Researcher: The target is a TPR repeat protein from Moraxellaceae, possibly just one domain of it, and the binder is a 66-residue minibinder.

Target sequence: MTFPNTSIIRKSTIFLAAAMLSFSAMAADFDQTQRLANQGDVDSQFNLGLMYSQGEGVRQDYSKARQWYEKAANQGSAEAQANLGYIYQYGEGVRQDYAKAREWYTKSANQGIAEAQFNLGVMYSQGEGVRQNRAIAKEWFGKACDNGDQGGCDNYRMLNQR

Starting binder: MRPRIFISRRFAVRIAETFLEYVEENGVDELDEEELERVAEFVARKLDVDLETIRRALEQMLEALQ

Predicted complex (target, then binder):
Amino acid sequence: MTFPNTSIIRKSTIFLAAAMLSFSAMAADFDQTQRLANQGDVDSQFNLGLMYSQGEGVRQDYSKARQWYEKAANQGSAEAQANLGYIYQYGEGVRQDYAKAREWYTKSANQGIAEAQFNLGVMYSQGEGVRQNRAIAKEWFGKACDNGDQGGCDNYRMLNQR
Amino acid sequence: MRPRIFISRRFAVRIAETFLEYVEENGVDELDEEELERVAEFVARKLDVDLETIRRALEQMLEALQ
């Protein structure tokens, strides 16, 4: 894909600048997050997983990220469940396992997380660890659409033949 | 079709800042696939994060521009 000239670069720059402004980014204190996570705070457990997976305030370590996501996910964190699904789908720090990916995504999707609903749609549309099933994929994409995922809307419409 | 992953707001900001640094240093006129890969490599080195992590994050962030 080729972008002509400064006007397209300026659009990308404006988007990135807007993302930065919308995310009034506060530096996450690794030590405080770790203390709260060790005390059982589910949001801190999920955030610590993010820090390890993304190298924020600590050297990137997928194995530790997974361990902290598991603690948060087992306490019902829908975001941690979604990221565990992703981890098993791609084999990040673990052996790839589509069945585990689908199980974690399903838990997250049943809590209304559009990203997990979209990801299940992808798995069923492509037959990843399940028999391909476009009807089930369409249902998941529809749910993702209802929860604000435009890609879910686009895929729902594409699969919804007239 | 690409699965979604949750990333932190701080990570997105770090990527965006480093992306802009690359553009300013290299005078990028067009962002084709080859240049995007060079950006991903630059960001991965600068942030000391695996290249695949950066590729996925950049792709997800850039999709929002459509």

Where is the site?

Modeller: It spans the target's repeat helices, including Gln54, Asn83, Tyr86 and Phe118, nearby loop residues such as Glu56 and Asp149, and the target's N-terminal stretch. The binder's opening loop lies along the repeats, with its first and third helices also making contact. All structures and binding effects here are computed, not measured.

Researcher: What does the replacement F6I do, in that opening loop?

Modeller: The variant is superior by the score and becomes the template. Binder Phe6 rests against target Glu79, Ala82, Asn83, Ile113 and Glu115. Isoleucine keeps only the Glu79 and Glu115 contacts, plus the backbone hydrogen bond to Asn83. Fewer contacts don't explain a gain, though a compact, beta-branched side chain may suit an extended loop.

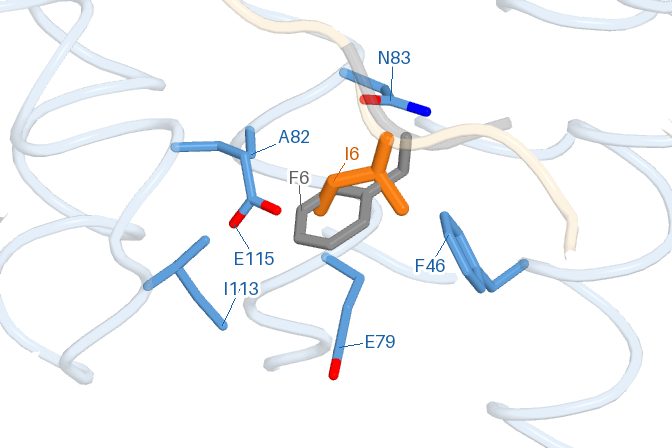
F6I beside target Glu79, Asn83 and Glu115, with the old side chain gray, the new one orange and target residues blue. Only one of the repeated predictions is pictured each time, with dashes for its possible hydrogen bonds; the description keeps to bonds found in a majority of the models.

Researcher: And F11M, in the first helix?

Modeller: It is far inferior by the score. Binder Phe11 leans on target Gln54 while its backbone hydrogen-bonds to Glu56. With methionine, no reliable binding arrangement is predicted. A flexible chain may be a poor substitute for the broad, rigid ring.

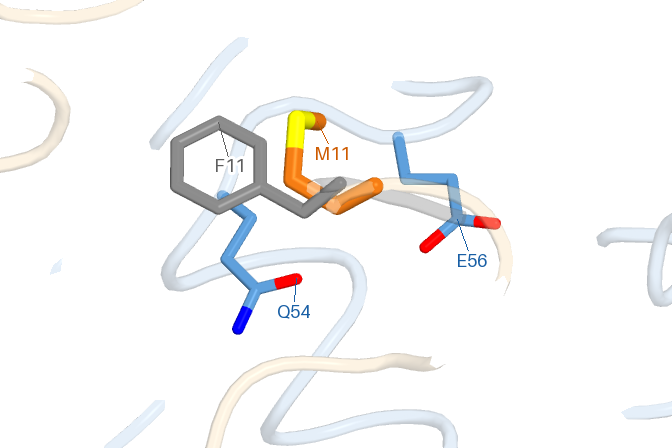
F11M with target Gln54 and Glu56.

Researcher: How does I7Q fare?

Modeller: By the score, it is far inferior. Binder Ile7, in the opening loop, lies against target Gln54, and the glutamine variant has no dependable placement. Perhaps the loop needs a nonpolar side chain here to hold its shape.

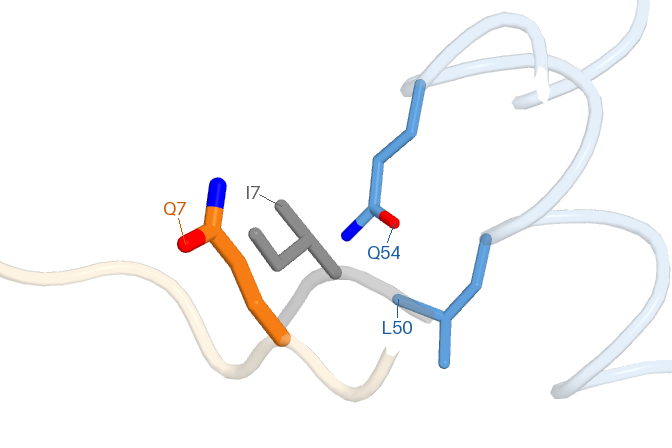
I7Q near target Leu50 and Gln54.

Researcher: What about two loop replacements together, S8Y+V49Q?

Modeller: The pair is far inferior by the score. Binder Ser8 hydrogen-bonds to target Gln54 and Glu56, whereas binder Val49 only grazes Gln54 and Gln60. The variant's position on the target is uncertain. Tyrosine could be too large for the serine's polar niche, but the two effects can't be separated.

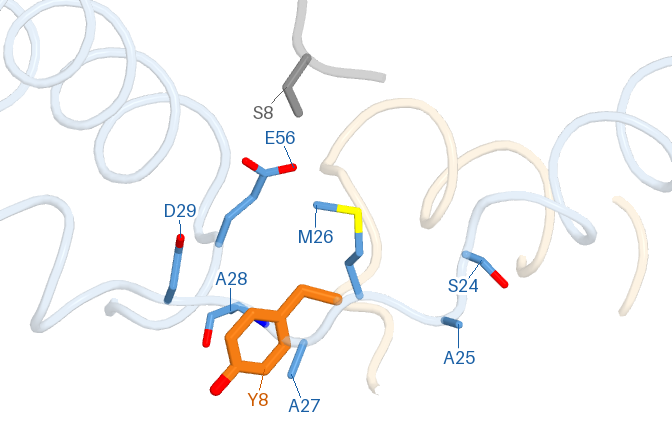
S8Y laid onto the earlier design's pose, near target Ser24 through Asp29 and Glu56.

Researcher: What happens with I6N?

Modeller: This variant is far inferior by the score. The template's Ile6 touches target Glu79 and Glu115 and bonds to Asn83 through its backbone; with asparagine, the complex can't be modelled with confidence. Both phenylalanine and isoleucine work here, so I infer that nonpolar surface matters, even beside glutamates.

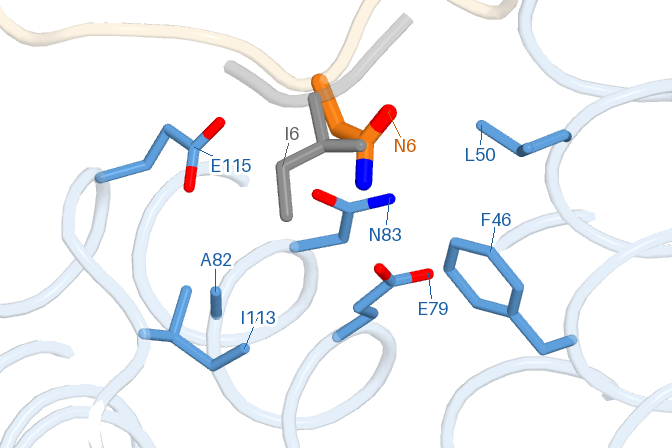
I6N among target Glu79, Ala82, Asn83, Ile113 and Glu115.

Researcher: And S8T by itself?

Modeller: It too is far inferior by the score. Threonine retains the hydroxyl that binder Ser8 offers to target Gln54 and Glu56, yet no convincing complex emerges. The extra methyl may crowd the site or disturb the backbone bond to Gln54. Tight space would fit the tyrosine result too.

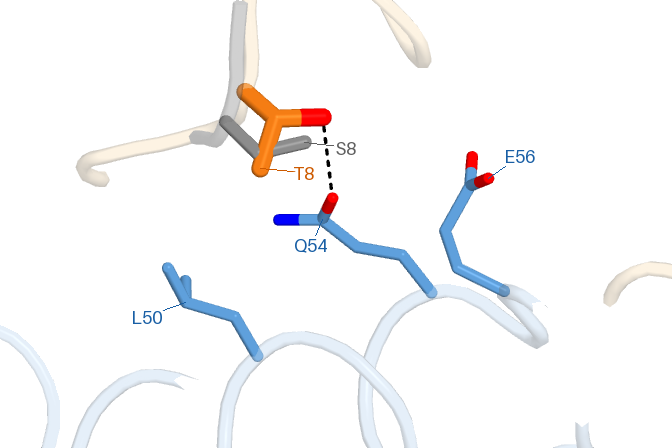
S8T with target Leu50, Gln54 and Glu56.

Researcher: What comes of A12N, in the first helix?

Modeller: The result is far inferior by the score. Binder Ala12 has no consistent target contact in this template, and the asparagine variant can't be placed reliably, so contacts don't explain it. Asparagine's lower helix propensity is one possible cause.

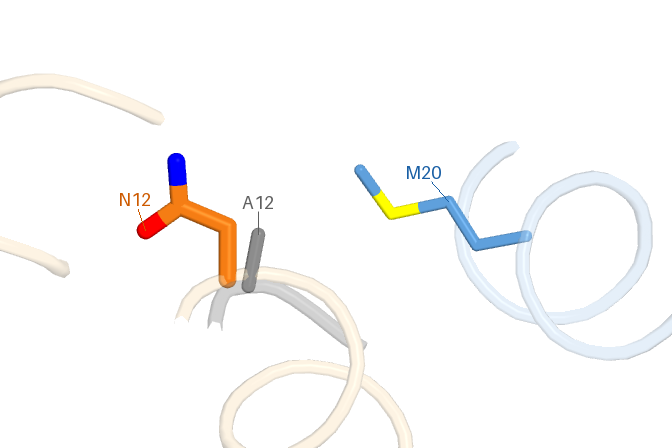
A12N laid onto the earlier design's pose, near target Met20.

Researcher: How does R4W compare, in the opening loop?

Modeller: It is inferior by the score. Binder Arg4 lies along target Glu115 and Phe118, hydrogen-bonds to Asn119 through its backbone and forms a salt bridge with Asp149. Tryptophan preserves all but the salt bridge, which suggests the charge is useful. Elsewhere, binder Leu31 gains target Ile9, and binder Ile7 loses target Gln54.

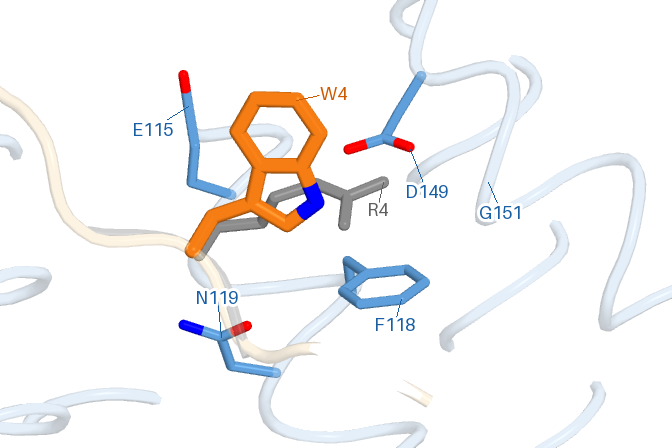
R4W with target Glu115, Phe118, Asn119 and Asp149.

Researcher: And R4N+R56Y?

Modeller: By the score, this combination is far inferior, and its binding mode is unresolved. Besides Arg4, it replaces the binder's third-helix Arg56, which hydrogen-bonds to target Tyr86, touches Tyr86 and Tyr90 and pairs with Glu92. Neither new residue can form a salt bridge, but either replacement could be responsible.

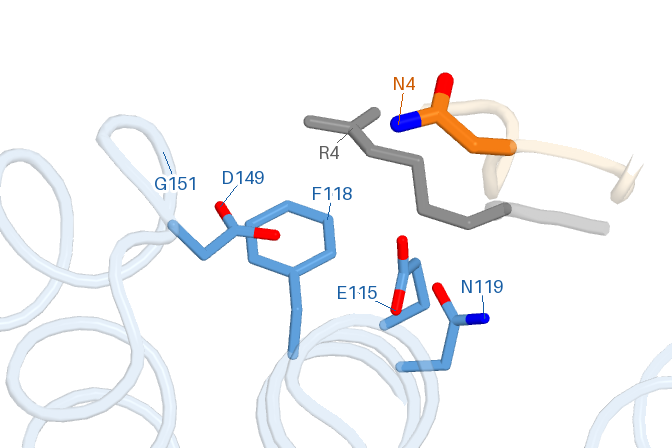
R4N near target Glu115, Phe118, Asn119 and Asp149.

Researcher: What about R4N+I6L?

Modeller: That is also far inferior by the score, with no trustworthy model of the complex. Asparagine lacks binder Arg4's charge and reach toward target Asp149. Leucine branches differently from binder Ile6 and may sit differently against target Glu79 and Glu115. With R4N present, I can't judge leucine alone.

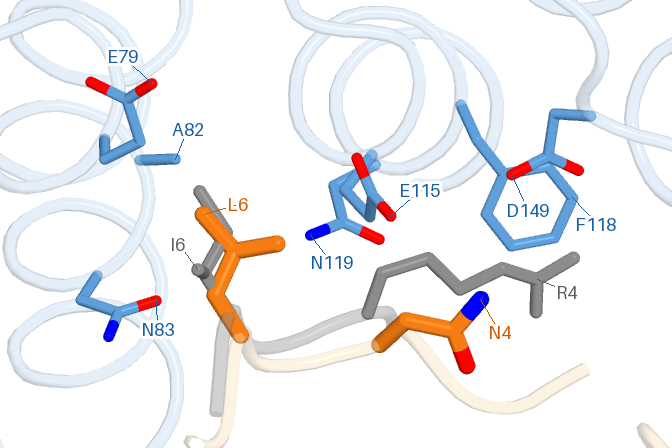
R4N+I6L near target Glu79, Asn83, Glu115, Phe118 and Asp149.

Researcher: Where does I6Y+R14K land?

Modeller: It is far inferior by the score, and the prediction settles on no clear arrangement. Tyrosine puts a ring and a hydroxyl where binder Ile6 meets target Glu79 and Glu115. Lysine may not reproduce the hydrogen bond from Arg14, in the binder's first helix, to the backbone of target Gly55. Phenylalanine is tolerated at position 6, so the ring alone is an unlikely cause.

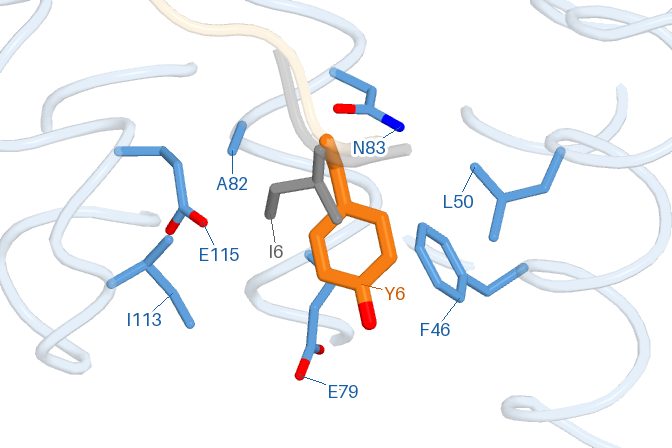
I6Y among target Phe46, Glu79, Asn83, Ile113 and Glu115.

Researcher: What does R10F+V13A do in the first helix?

Modeller: The variant is superior by the score and is the new template. Binder Arg10 touches target Met26, Ala27, Ala28 and Glu56 and hydrogen-bonds to the Met26 backbone. Phenylalanine gives up that bond and Ala28. Binder Val13 only brushes target Met20 and Leu21, while alanine settles against Leu21, perhaps letting the helix sit closer. Binder Leu36 also gains target Ile9, though binder Ile7 loses Gln54 and binder Phe11 loses its bond to Glu56. This comparison alone can't divide the credit.

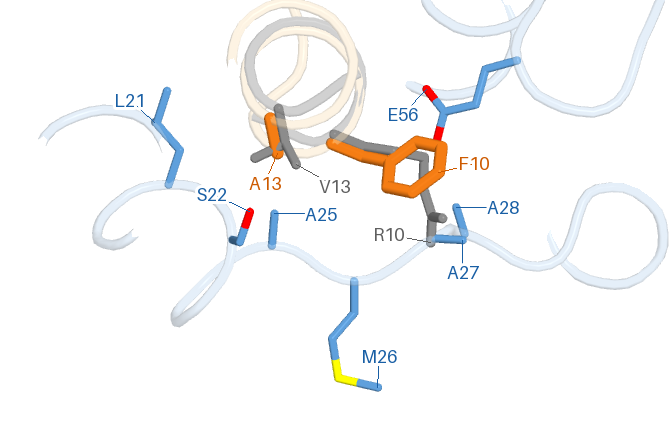
R10F+V13A with target Leu21, Met26, Ala27, Ala28 and Glu56.

Researcher: And R9F, next door?

Modeller: By the score, it is inferior. In this template, binder Arg9 hydrogen-bonds to target Ser24. Phenylalanine instead rests on target Phe23, and the binder shifts. Binder Ala16 and Leu20 gain target Phe15 and Leu16, and Phe11 regains its bond to target Glu56. However, binder Ala12 and Ala13 leave target Leu21, and Phe10 leaves Glu56. The new contacts apparently don't make up for the original seating.

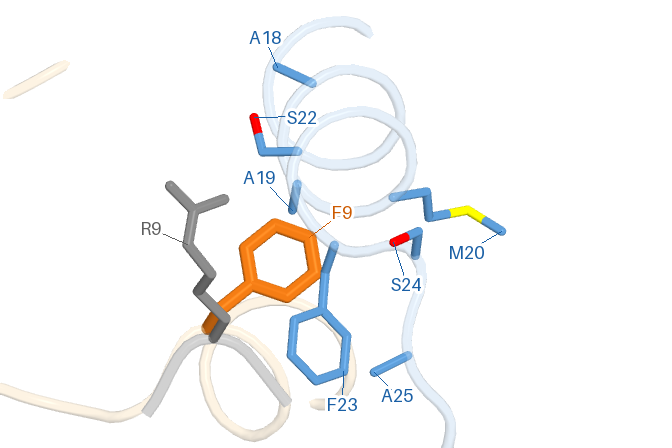
R9F near target Ser22, Phe23 and Ser24.

Researcher: How about R4S+E59D?

Modeller: This pair is far inferior by the score. Serine keeps binder position 4's backbone bond to target Asn119 but loses Glu115, Phe118 and Asp149. In the binder's third helix, Glu59 touches target Phe3, whereas the shorter aspartate has no lasting contact. Binder Met1, Leu36 and Leu58 also lose target Phe118, Ile9 and Phe3, respectively. Both shortenings may contribute.

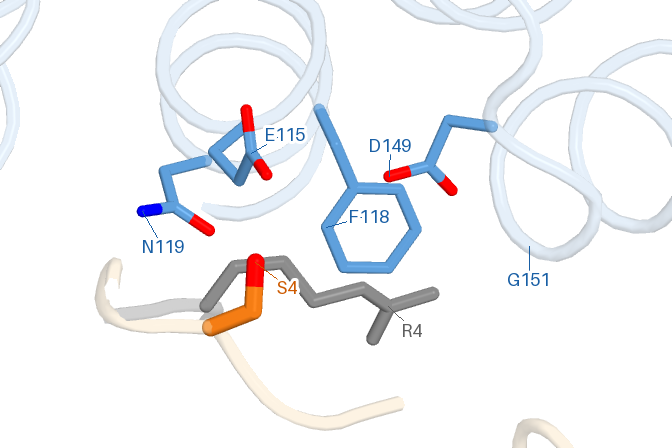
R4S with target Glu115, Phe118, Asn119 and Asp149.

Researcher: What is the effect of F19R?

Modeller: It is inferior by the score. Phe19, in the binder's first helix, sits against target Ile14, while arginine only skims target Met1. The binder moves, restoring its Ile7 contact with target Gln54 and its Phe11 bond to Glu56. In exchange, binder Phe10 loses target Ala27 and Glu56, and binder Ala12 loses Leu21. A charge probably suits this hydrophobic stretch poorly.

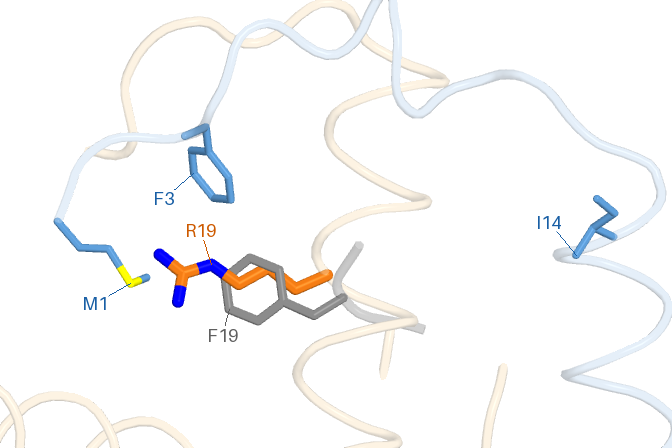
F19R near target Met1, Phe3 and Ile14.

Researcher: And R56V, in the third helix?

Modeller: This one is superior by the score, so it becomes the template. Valine keeps binder Arg56's contact with target Tyr86 but gives up the hydrogen bond to it and the salt bridge with Glu92. Meanwhile, binder Arg2 gains a hydrogen bond to the target's Thr2 backbone, and binder Ile6 and Ile7 engage target Gln54. Binder Ser8 loses a hydrogen bond to Gln54, Asp50 loses one to target Tyr62, and Leu36 leaves target Ile9. With such mixed changes the cause is unclear; a smaller side chain may let the opening loop settle better.

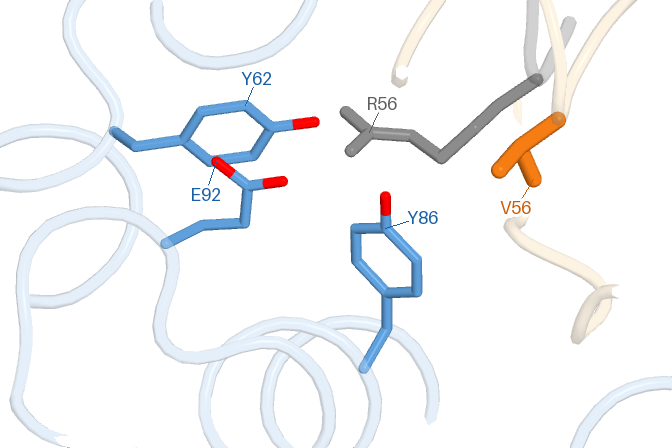
R56V with target Tyr62, Tyr86 and Glu92.

Researcher: What does the reversal F10R show?

Modeller: It is about level by the score, so the template keeps Phe10. Phenylalanine touches target Met26, Ala27 and Glu56. Arginine touches Ala27, Ala28 and Glu56, hydrogen-bonds to the Met26 backbone and forms a salt bridge with Glu56; binder Phe11 also regains its bond there. Either chemistry seems to serve. That points to V13A as the source of the earlier gain, although the template has since changed.

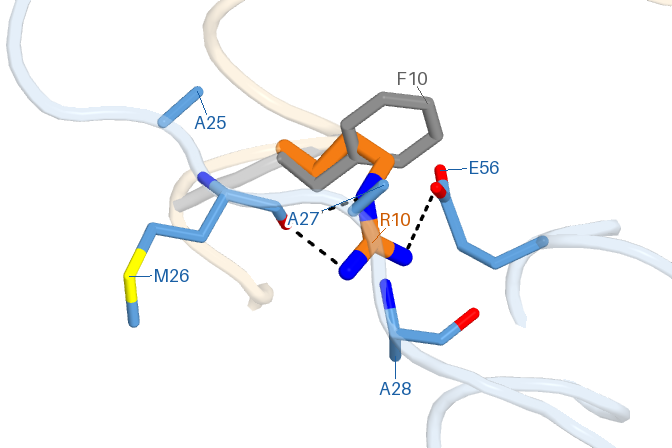
F10R with target Met26, Ala27, Ala28 and Glu56.

Researcher: Which design is best overall?

Modeller: The one carrying F6I+R10F+V13A+R56V. It is far superior to the start by the score, and its interface is predicted with confidence.

Final binder: MRPRIIISRFFAARIAETFLEYVEENGVDELDEEELERVAEFVARKLDVDLETIRVALEQMLEALQ

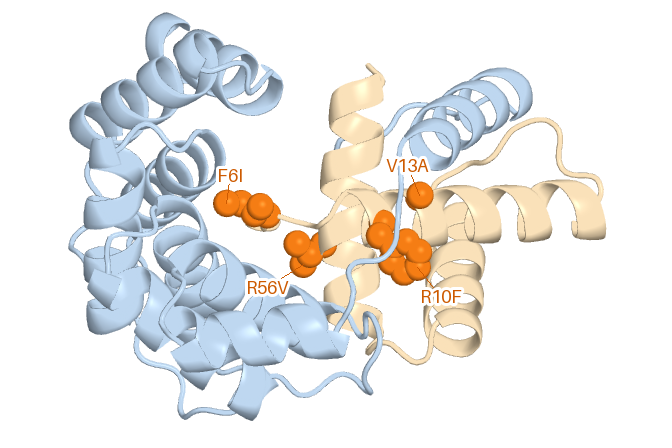
The whole final complex, with the target pale blue, the binder pale orange and side chains that differ from the start as orange spheres.

Researcher: What does this target want from a binder?

Modeller: The predictions favor an opening loop whose backbone hydrogen-bonds to target Gln54, Asn83 and Asn119. In that loop, they favor arginine at binder position 4, reaching past target Phe118 to Asp149, isoleucines at 6 and 7, and a small serine at 8.

In the binder's first helix, they favor Arg9, Phe11 against target Gln54, alanines at 12 and 13 beside target Leu21, and Phe19 on target Ile14. Position 10 accepts phenylalanine or arginine. In the third helix, valine at 56 beside target Tyr86 is preferred to arginine, despite the lost salt bridge.

The changes to avoid are polar amides at binder positions 6, 7 and 12, extra bulk at 8, methionine at 11, arginine at 19, and aromatic rings in place of Arg4 or Arg9. Replacements that fare poorly only in pairs remain unresolved individually, and whether any of these designs really binds is unknown.